Q: The target is a DUF3892 domain-containing protein from Archangiaceae.

Target sequence: MASKWADYIITAVRFDTTGSRRIISLRVYPDEGSSLGESAVWSFEQVAQAILNGSTFVTATKNSNGKLDKGASVELSLRTRRDDTAKDNLDNLPTF

Starting nanobody, numbered sequentially along the chain: EVQLVESGGGLVQAGGSLRLSCVASGIISEKNPLAWYRQPPGNERDWVATILGGLPAYADSVKGRFTVSRDNAKNTLYLQMNSLEPEDTATYYCWDFKNAIWGQGTLVTVSS

Predicted complex (target, then binder):
Amino acid sequence: MASKWADYIITAVRFDTTGSRRIISLRVYPDEGSSLGESAVWSFEQVAQAILNGSTFVTATKNSNGKLDKGASVELSLRTRRDDTAKDNLDNLPTF
Amino acid sequence: EVQLVESGGGLVQAGGSLRLSCVASGIISEKNPLAWYRQPPGNERDWVATILGGLPAYADSVKGRFTVSRDNAKNTLYLQMNSLEPEDTATYYCWDFKNAIWGQGTLVTVSS
């Protein structure tokens, strides 16, 4: 008996073509336990909204047998706008 | 139990417009992702558009021509299809990601 990994499974991403390498869209499947539903492409904003609404997401990759290997749970985080050499400046701010 | 019923399909000439509706029999939360898919004759079902809250996403083949929207007061999902092409010919289905249910579909035929 297979159990669900999450509410949704992400199998692919599209980045913008600029140097920022921001995720703009993701391929999402509903996790139906022993099978997947139909996939769709969601924008980054849709996935973020769903996470904030309490839905869970995991990544997955296809193996050589055509089945999915579970990846990692997805979370939202904040970061500063990144150039190619800069560290994330949020880590340098004072704590309170 | 939620049921979905699509309507608004029909025969339209290329370049024309059509508005599809998908009416839910029960209240569907705005947090609930809804989508349109289509199945061209003899082909698999393809994703067209998704809406979550007020946030839409579209397949590349329909961007700029189709608009997905929802009216929460009427429990209705819409697909406004403009600049229709013969390649848009398909049975169009609405899909509720949370309840994992499909509508029965509505046929759109675009003549050249």
């Amino acid at each position: 008996m297979a159990s669900k990994w999450a509410d949704y499974i992400i199998t692919a991403v599209r980045f913008d073509t600029t140097g920022s390498r921001r995720i703009i869209s993701l391929r999402v499947y509903p996790d139906e336990g022993s099978s997947l539903g139909e996939s769709a492409v969601w924008s980054f904003e849709q996935v973020a909204q769903a996470i904030l609404n309490g839905s869970t997401f995991v990544t997955a990759t296809k193996n050589s047998n055509g089945k999915l290997d579970k990846g990692a749970s997805v979370e939202l985080s904040l970061r500063t706008r990144r150039d190619d050499t800069a560290k994330d400046n949020l880590d340098n701010l004072p704590t309170f | 139990e939620v049921q979905l019923v699509e309507s608004g399909g029909g025969l339209v000439q290329a370049g024309g417009s059509l508005r599809l509706s998908c009416v839910a029999s029960g209240i569907i939360s705005e947090k609930n992702p809804l989508a349109w898919y289509r199945q061209p004759p003899g082909n698999e079902r393809d994703w067209v558009a998704t809406i979550l809250g007020g946030l839409p996403a579209y397949a590349d083949s329909v961007k700029g021509r189709f608009t997905v929207s929802r009216d929460n007061a009427k429990n209705t999902l819409y697909l406004q299809m403009n600049s229709l092409e013969p390649e848009d010919t398909a049975t169009y289905y609405c899909w509720d990601f949370k309840n994992a249910i499909w509508g029965q579909g509505t046929l759109v035929t675009v003549s050249s």

A: All structures and binding effects here are computed, not measured, and may be mistaken.

Q: What's the likely effect of P33->K in the nanobody's CDR1?

A: Likely a loss in binding. P33 rests against the target's W42, and with lysine there the complex has no reliable pose. A long, charged side chain is probably a poor substitute for a compact ring on that aromatic surface.

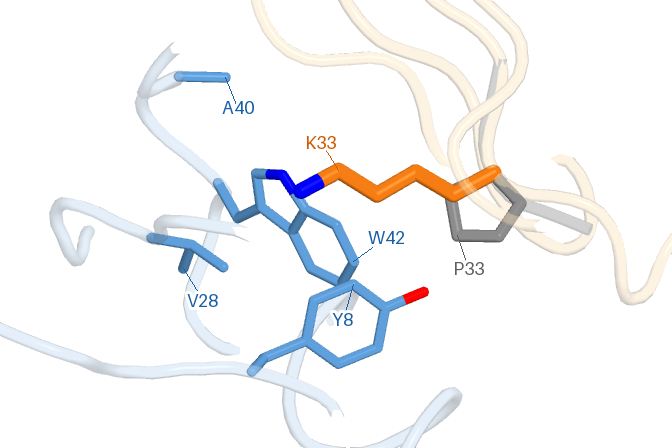
P33->K laid onto the starting pose near target Y8, V28, A40 and W42, with the old side chain gray, the new one orange and target residues blue. These views use one predicted model apiece and draw its polar contacts as dashes; the text follows the consensus of the predictions, so the two can differ.

Q: Tell me if L52->A in CDR2 with F97->D in CDR3 compromises binding.

A: Yes, predicted binding is compromised. L52 lies against the target's Q46, Q49 and A50, while F97 covers its Y8, P30, A40 and W42. No dependable pose remains. Trimming the leucine and putting a charge on a largely nonpolar patch could each be responsible.

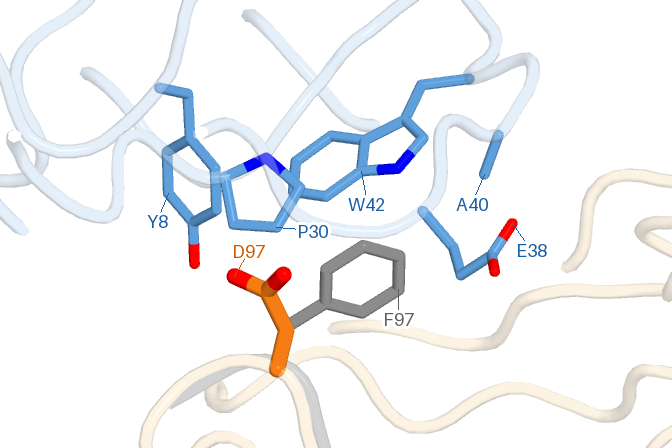
F97->D laid onto the starting pose near target Y8, P30, E38, A40 and W42.

Q: Evaluate how P33->M affects this binder compared with the current lead.

A: It probably underperforms the lead, which is still the starting design. Methionine is nonpolar, yet it yields no trustworthy pose either. That suggests proline's shape or rigidity matters beside the target's W42.

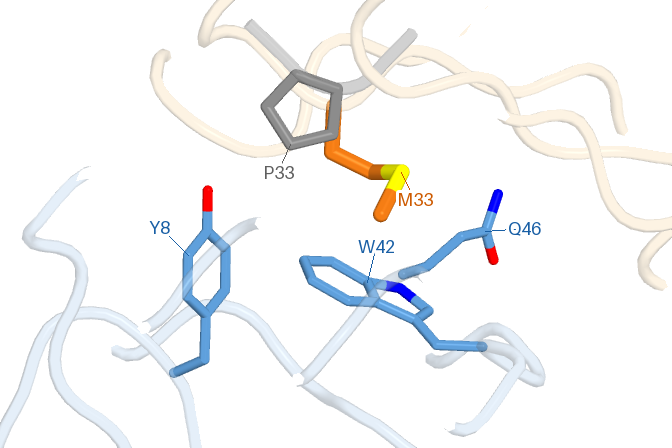
P33->M with target Y8, W42 and Q46.

Q: Is the variant with T50->L in CDR2 and F97->M worse at binding than the current lead?

A: No, it's predicted to be better, and it becomes the lead. L50 keeps threonine's contact with target W42 and its backbone hydrogen bond to Q46, and adds packing against Q46. M97 still covers target P30, A40 and W42, trading Y8 for V28.

Nearby, the binder's W95 gains target P30 and E38, and its L52 swaps A50 for W42. The nonpolar surfaces may fit together more closely, though neither mutation can be credited alone.

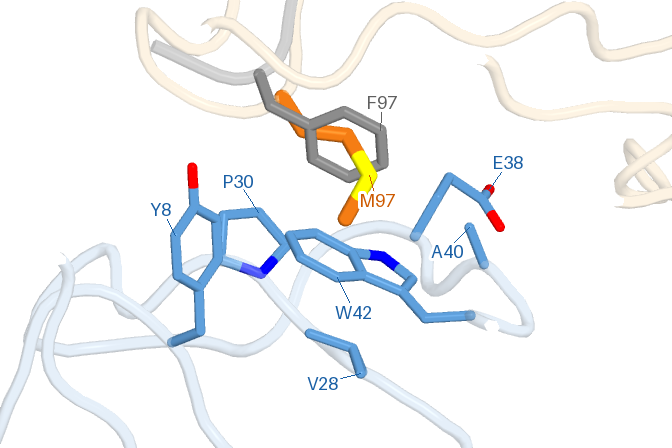
F97->M with target Y8, V28, P30, E38, A40 and W42.

Q: What's the likely effect of I51->L and L55->V, both in CDR2?

A: Likely no real change, so the lead stays. Either residue at 51 only grazes target Q46. V55 preserves leucine's packing on target E45 and Q46 and the backbone hydrogen bond to Q46. The binder's M97 loses target V28, at no evident cost.

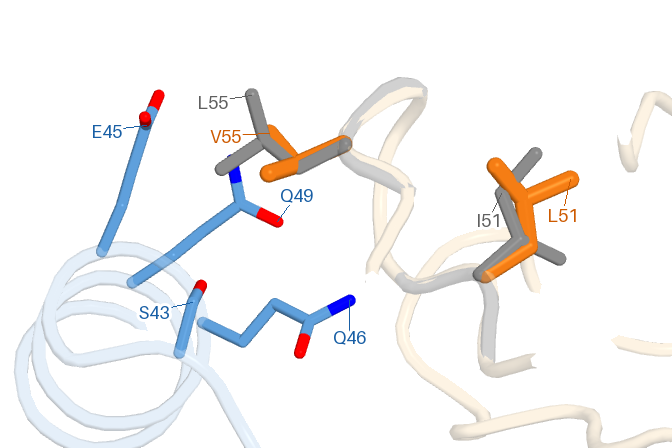
L55->V and I51->L with target S43, E45, Q46 and Q49.

Q: Tell me if P33->L with L52->G compromises binding.

A: Yes, severely, according to the prediction. In the lead, P33 touches target Y8 and W42, while L52 meets W42 and Q46 and makes a backbone hydrogen bond to Q49. The variant has no convincing pose. Both mutations disturb the packing around W42, and glycine may also loosen CDR2.

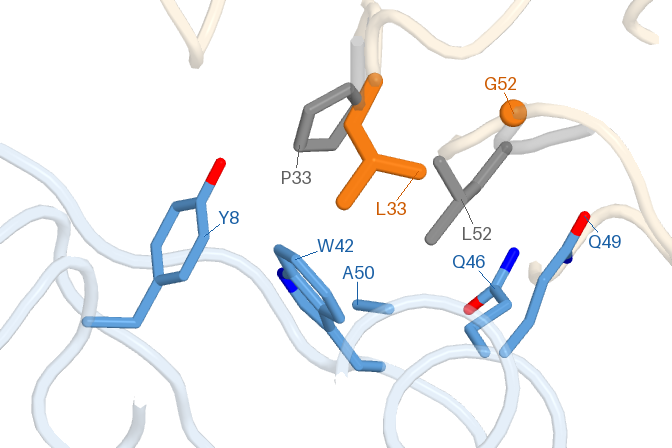
P33->L and L52->G laid onto the lead's pose near target Y8, W42, Q46, Q49 and A50.

Q: Evaluate P33->M alone, this time on the lead carrying L50 and M97.

A: It probably falls far short of that lead. Proline's contacts with target Y8 and W42 give way to an uncertain pose. Methionine now fares poorly in two backgrounds, which strengthens the case for proline itself.

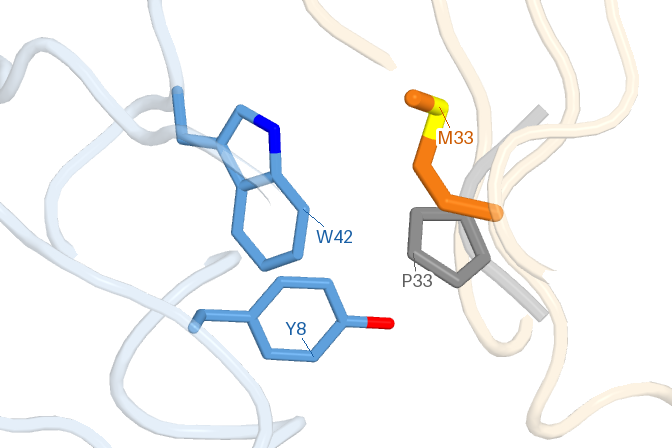
P33->M with target Y8 and W42.

Q: Is the L50->A variant worse at binding than the current lead?

A: Yes, it's predicted to be much worse. L50 leans on target W42 and Q46, and with alanine no clear binding mode emerges. The backbone could in principle still bond to Q46, so the missing side-chain bulk is the likelier cause.

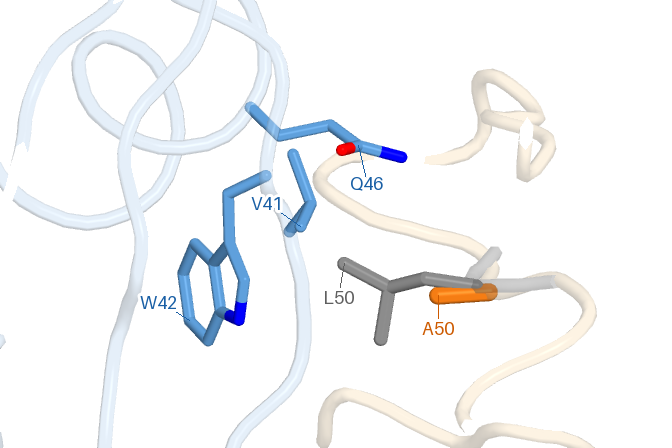
L50->A laid onto the lead's pose near target V41, W42 and Q46.

Q: What's the likely effect of L55->F and A57->Y in CDR2?

A: Likely a large loss in binding, with no reliable pose. L55 sits against target E45 and Q46, and A57 just brushes V41, S43 and Q46. Two aromatic rings may overcrowd the start of the target's helix, although one could be enough.

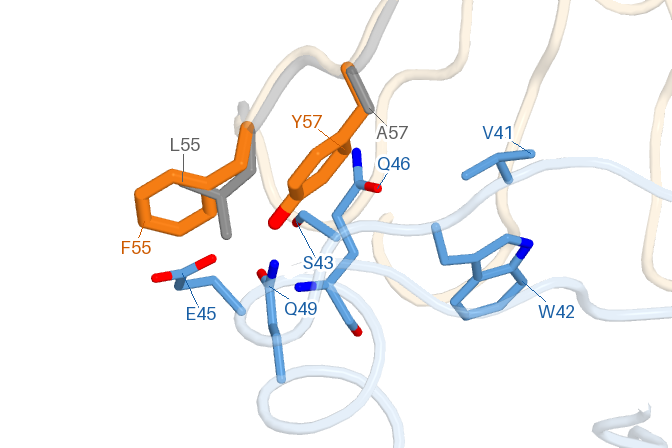
A57->Y and L55->F laid onto the lead's pose near target V41, W42, S43, E45, Q46 and Q49.

Q: Tell me if P33->V with L55->I compromises binding.

A: Yes, modelled binding drops sharply. The pose that holds P33 on target Y8 and W42, and L55 on E45 and Q46, is no longer dependable. Since the similarly branched valine is tolerated at 55, losing the proline is the stronger suspect.

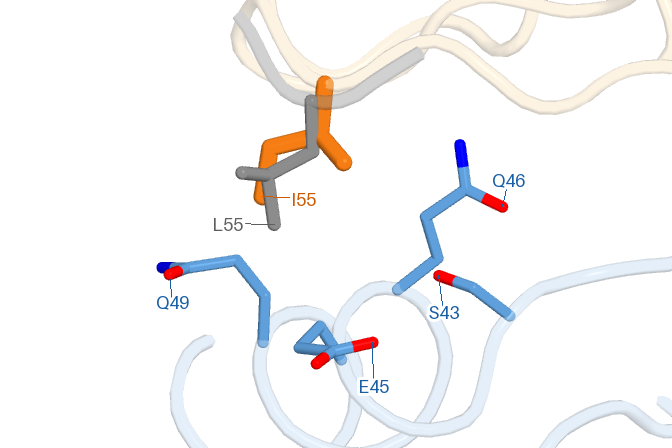
L55->I with target S43, E45, Q46 and Q49.

Q: Evaluate how G53->Q in CDR2 affects this binder compared with the current lead.

A: It probably outperforms the lead by a wide margin, and it is carried forward. Glycine hardly reaches target Q49, whereas glutamine lies along it and hydrogen-bonds to the target's N53. A long, neutral amide seems well matched to this polar stretch of helix. The gain comes even though the binder's L52 loses target W42 and its M97 loses V28.

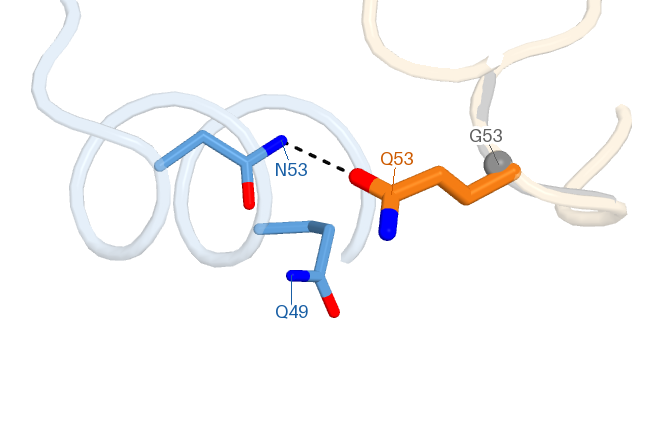
G53->Q with target Q49 and N53.

Q: Is the variant with L50->I and L55->M worse at binding than the current lead?

A: No, they're predicted to be comparable, and the lead is unchanged. I50 gives up packing on target Q46 but keeps W42 and the backbone hydrogen bond. M55 reproduces leucine's contacts with target E45, Q46 and Q49. Nonpolar side chains of similar size appear to serve at both positions.

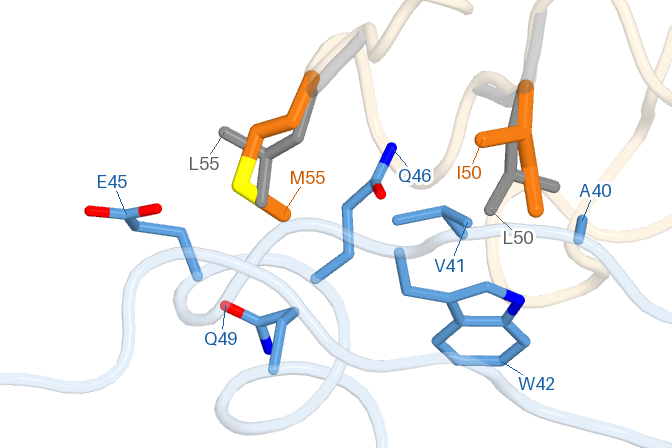
L55->M and L50->I with target A40, V41, W42, E45, Q46 and Q49.

Q: What's the likely effect of K31->T in CDR1 with L50->G?

A: Likely a major loss in binding. K31 rests on the target's N53 and L50 on its W42 and Q46, but neither replacement keeps a stable contact. The binder's L52 picks up target W42 and a backbone hydrogen bond to Q46, and Q53 reaches A50, apparently without making up the deficit. The result fits a need for bulk at 50, though T31 may contribute.

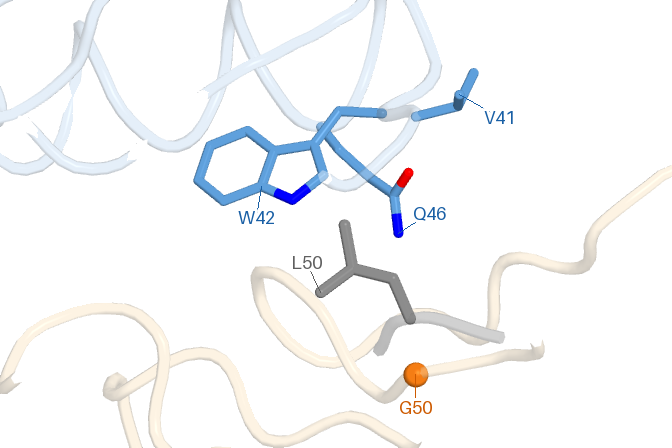
L50->G with target V41, W42 and Q46.

Q: Tell me if K31->Q with K98->N in CDR3 compromises binding.

A: Yes, it's expected to weaken greatly, and the pose becomes uncertain. K31 touches only the target's N53, and K98 merely skims Y8, so the contacts don't explain so large a drop. Removing two positive charges might matter.

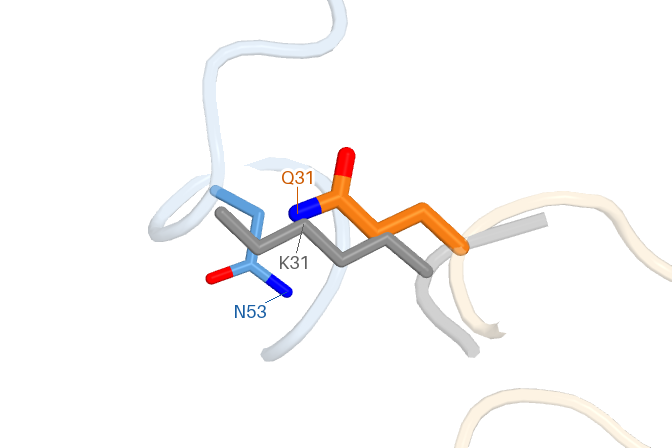
K31->Q with target N53.

Q: Evaluate how P33->G with L50->S affects this binder compared with the current lead.

A: It probably does far worse, with no credible pose. P33 normally contacts target Y8 and W42, and L50 contacts W42 and Q46. Shrinking both presumably strips much of the nonpolar cover from that tryptophan.

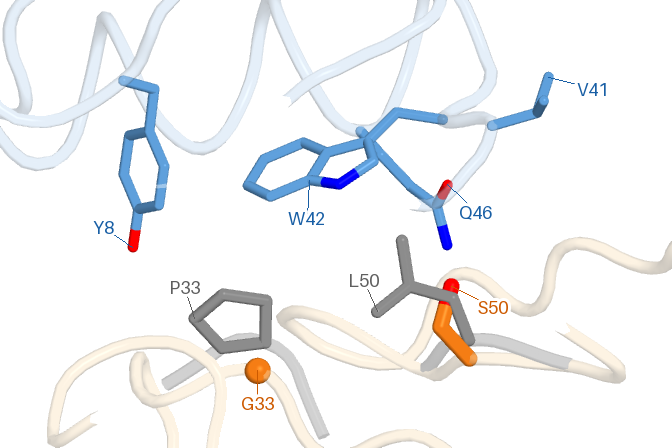
L50->S and P33->G laid onto the lead's pose near target Y8, V41, W42 and Q46.

Q: Is the variant with P56->T and A57->N in CDR2 worse at binding than the current lead?

A: No, it's predicted to bind better, and it takes over as the lead. Position 56 only grazes target Q46, before and after. A57 makes just glancing contacts, but N57 hydrogen-bonds to the backbone of target V41 and packs against S43. A short amide suits an exposed strand edge, so N57 is the plausible source, though removing the proline could also help.

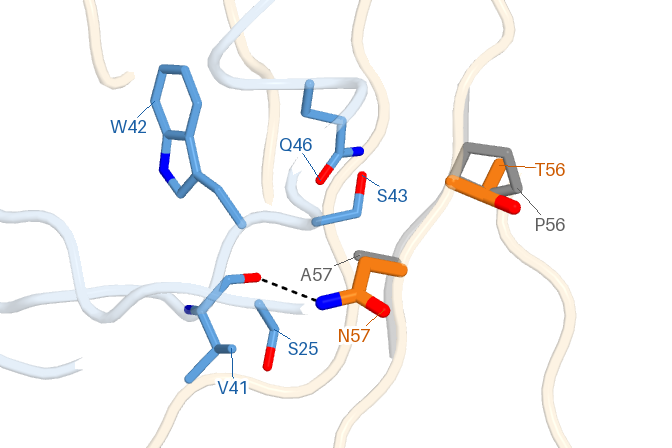
A57->N and P56->T with target S25, V41, W42, S43 and Q46.

Q: What's the likely effect of L50->T with L55->A?

A: Likely a steep loss in binding. T50 gains a hydrogen bond to the backbone of target V41 but no longer packs on W42. A55 keeps target E45 and Q46 but loses Q49. Both backbone hydrogen bonds to Q46 survive, which suggests that such bonds cannot make up for lost side-chain packing here.

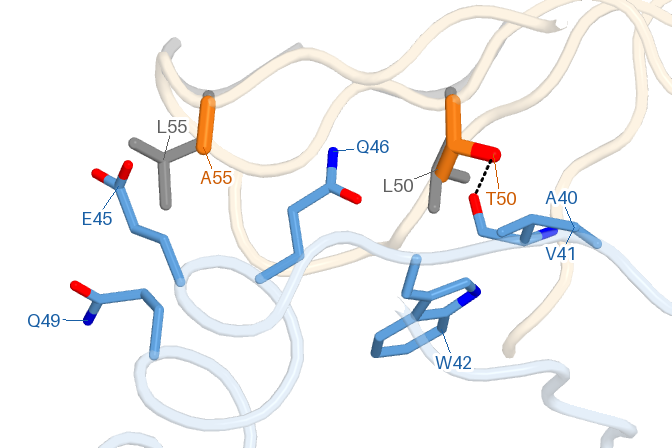
L50->T and L55->A with target A40, V41, W42, E45, Q46 and Q49.

Q: Tell me if I51->G with L55->I compromises binding.

A: Yes, heavily, in the prediction. Position 51 still only brushes target Q46, and I55 keeps E45, Q46 and the backbone hydrogen bond while losing Q49. That small change hardly accounts for the drop. I51 may support CDR2 from within, a job glycine cannot do, but the pair leaves this unresolved.

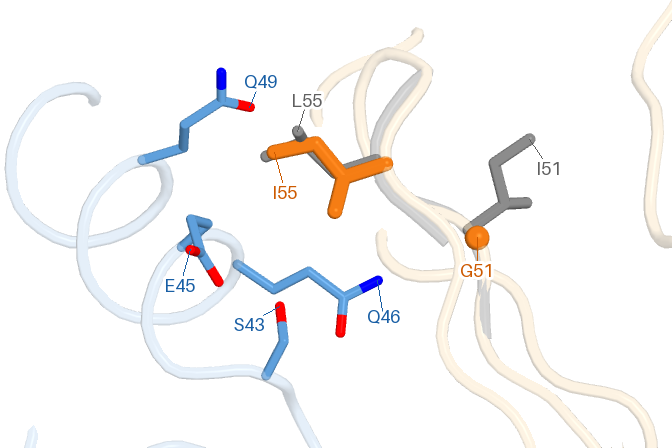
L55->I and I51->G with target S43, E45, Q46 and Q49.

Q: Evaluate how L52->Q affects this binder compared with the current lead.

A: It probably underperforms the lead. Leucine sits firmly against target Q46 and A50, while glutamine comes near W42, Q46, Q49, A50 and the target's N53 without settling on any. This spot seems to favor nonpolar packing, even though an amide helps next door at 53.

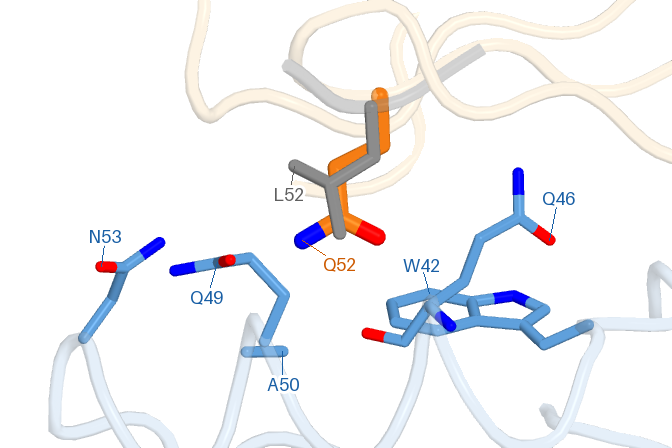
L52->Q with target W42, Q46, Q49, A50 and N53.

Q: Which design is best overall?

A: The lead carrying T50->L, G53->Q, P56->T, A57->N and F97->M. Its predicted binding is far better than the starting design's, and its interface is modelled with confidence.

Final sequence: EVQLVESGGGLVQAGGSLRLSCVASGIISEKNPLAWYRQPPGNERDWVALILQGLTNYADSVKGRFTVSRDNAKNTLYLQMNSLEPEDTATYYCWDMKNAIWGQGTLVTVSS

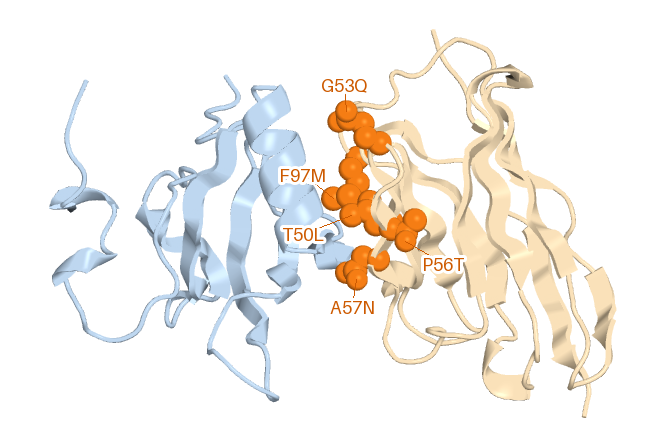
The whole final complex, with the target pale blue, the binder pale orange and the side chains that differ from the start as orange spheres.

Q: What does this target want from a binder?

A: The predictions favor nonpolar cover around the target's W42, supplied by the binder's P33, L50 and M97. Every variant that replaces the proline fares worse, and position 50 does best with leucine or isoleucine. Along the target's helix, they favor leucine at binder position 52 and a medium-sized nonpolar residue at 55, with the backbones of 50 and 55 bonding to target Q46.

At the edges they favor neutral amides. The binder's Q53, reaching target Q49 and N53, is the clearest single gain, and N57 at the backbone of target V41 is a probable one. The binder's Y37, W47, W95 and W102 line the target's stretch from E38 to V41, and its D60 forms a salt bridge with target R14, though none of these is varied.

The predictions argue against replacing P33, putting a very small residue at 50 or putting glutamine at 52. From paired mutations only, and so less firmly, they also discourage a small residue at 52, glycine at 51, aspartate at 97, aromatic rings at 55 and 57 together, and removing the binder's K31 and K98.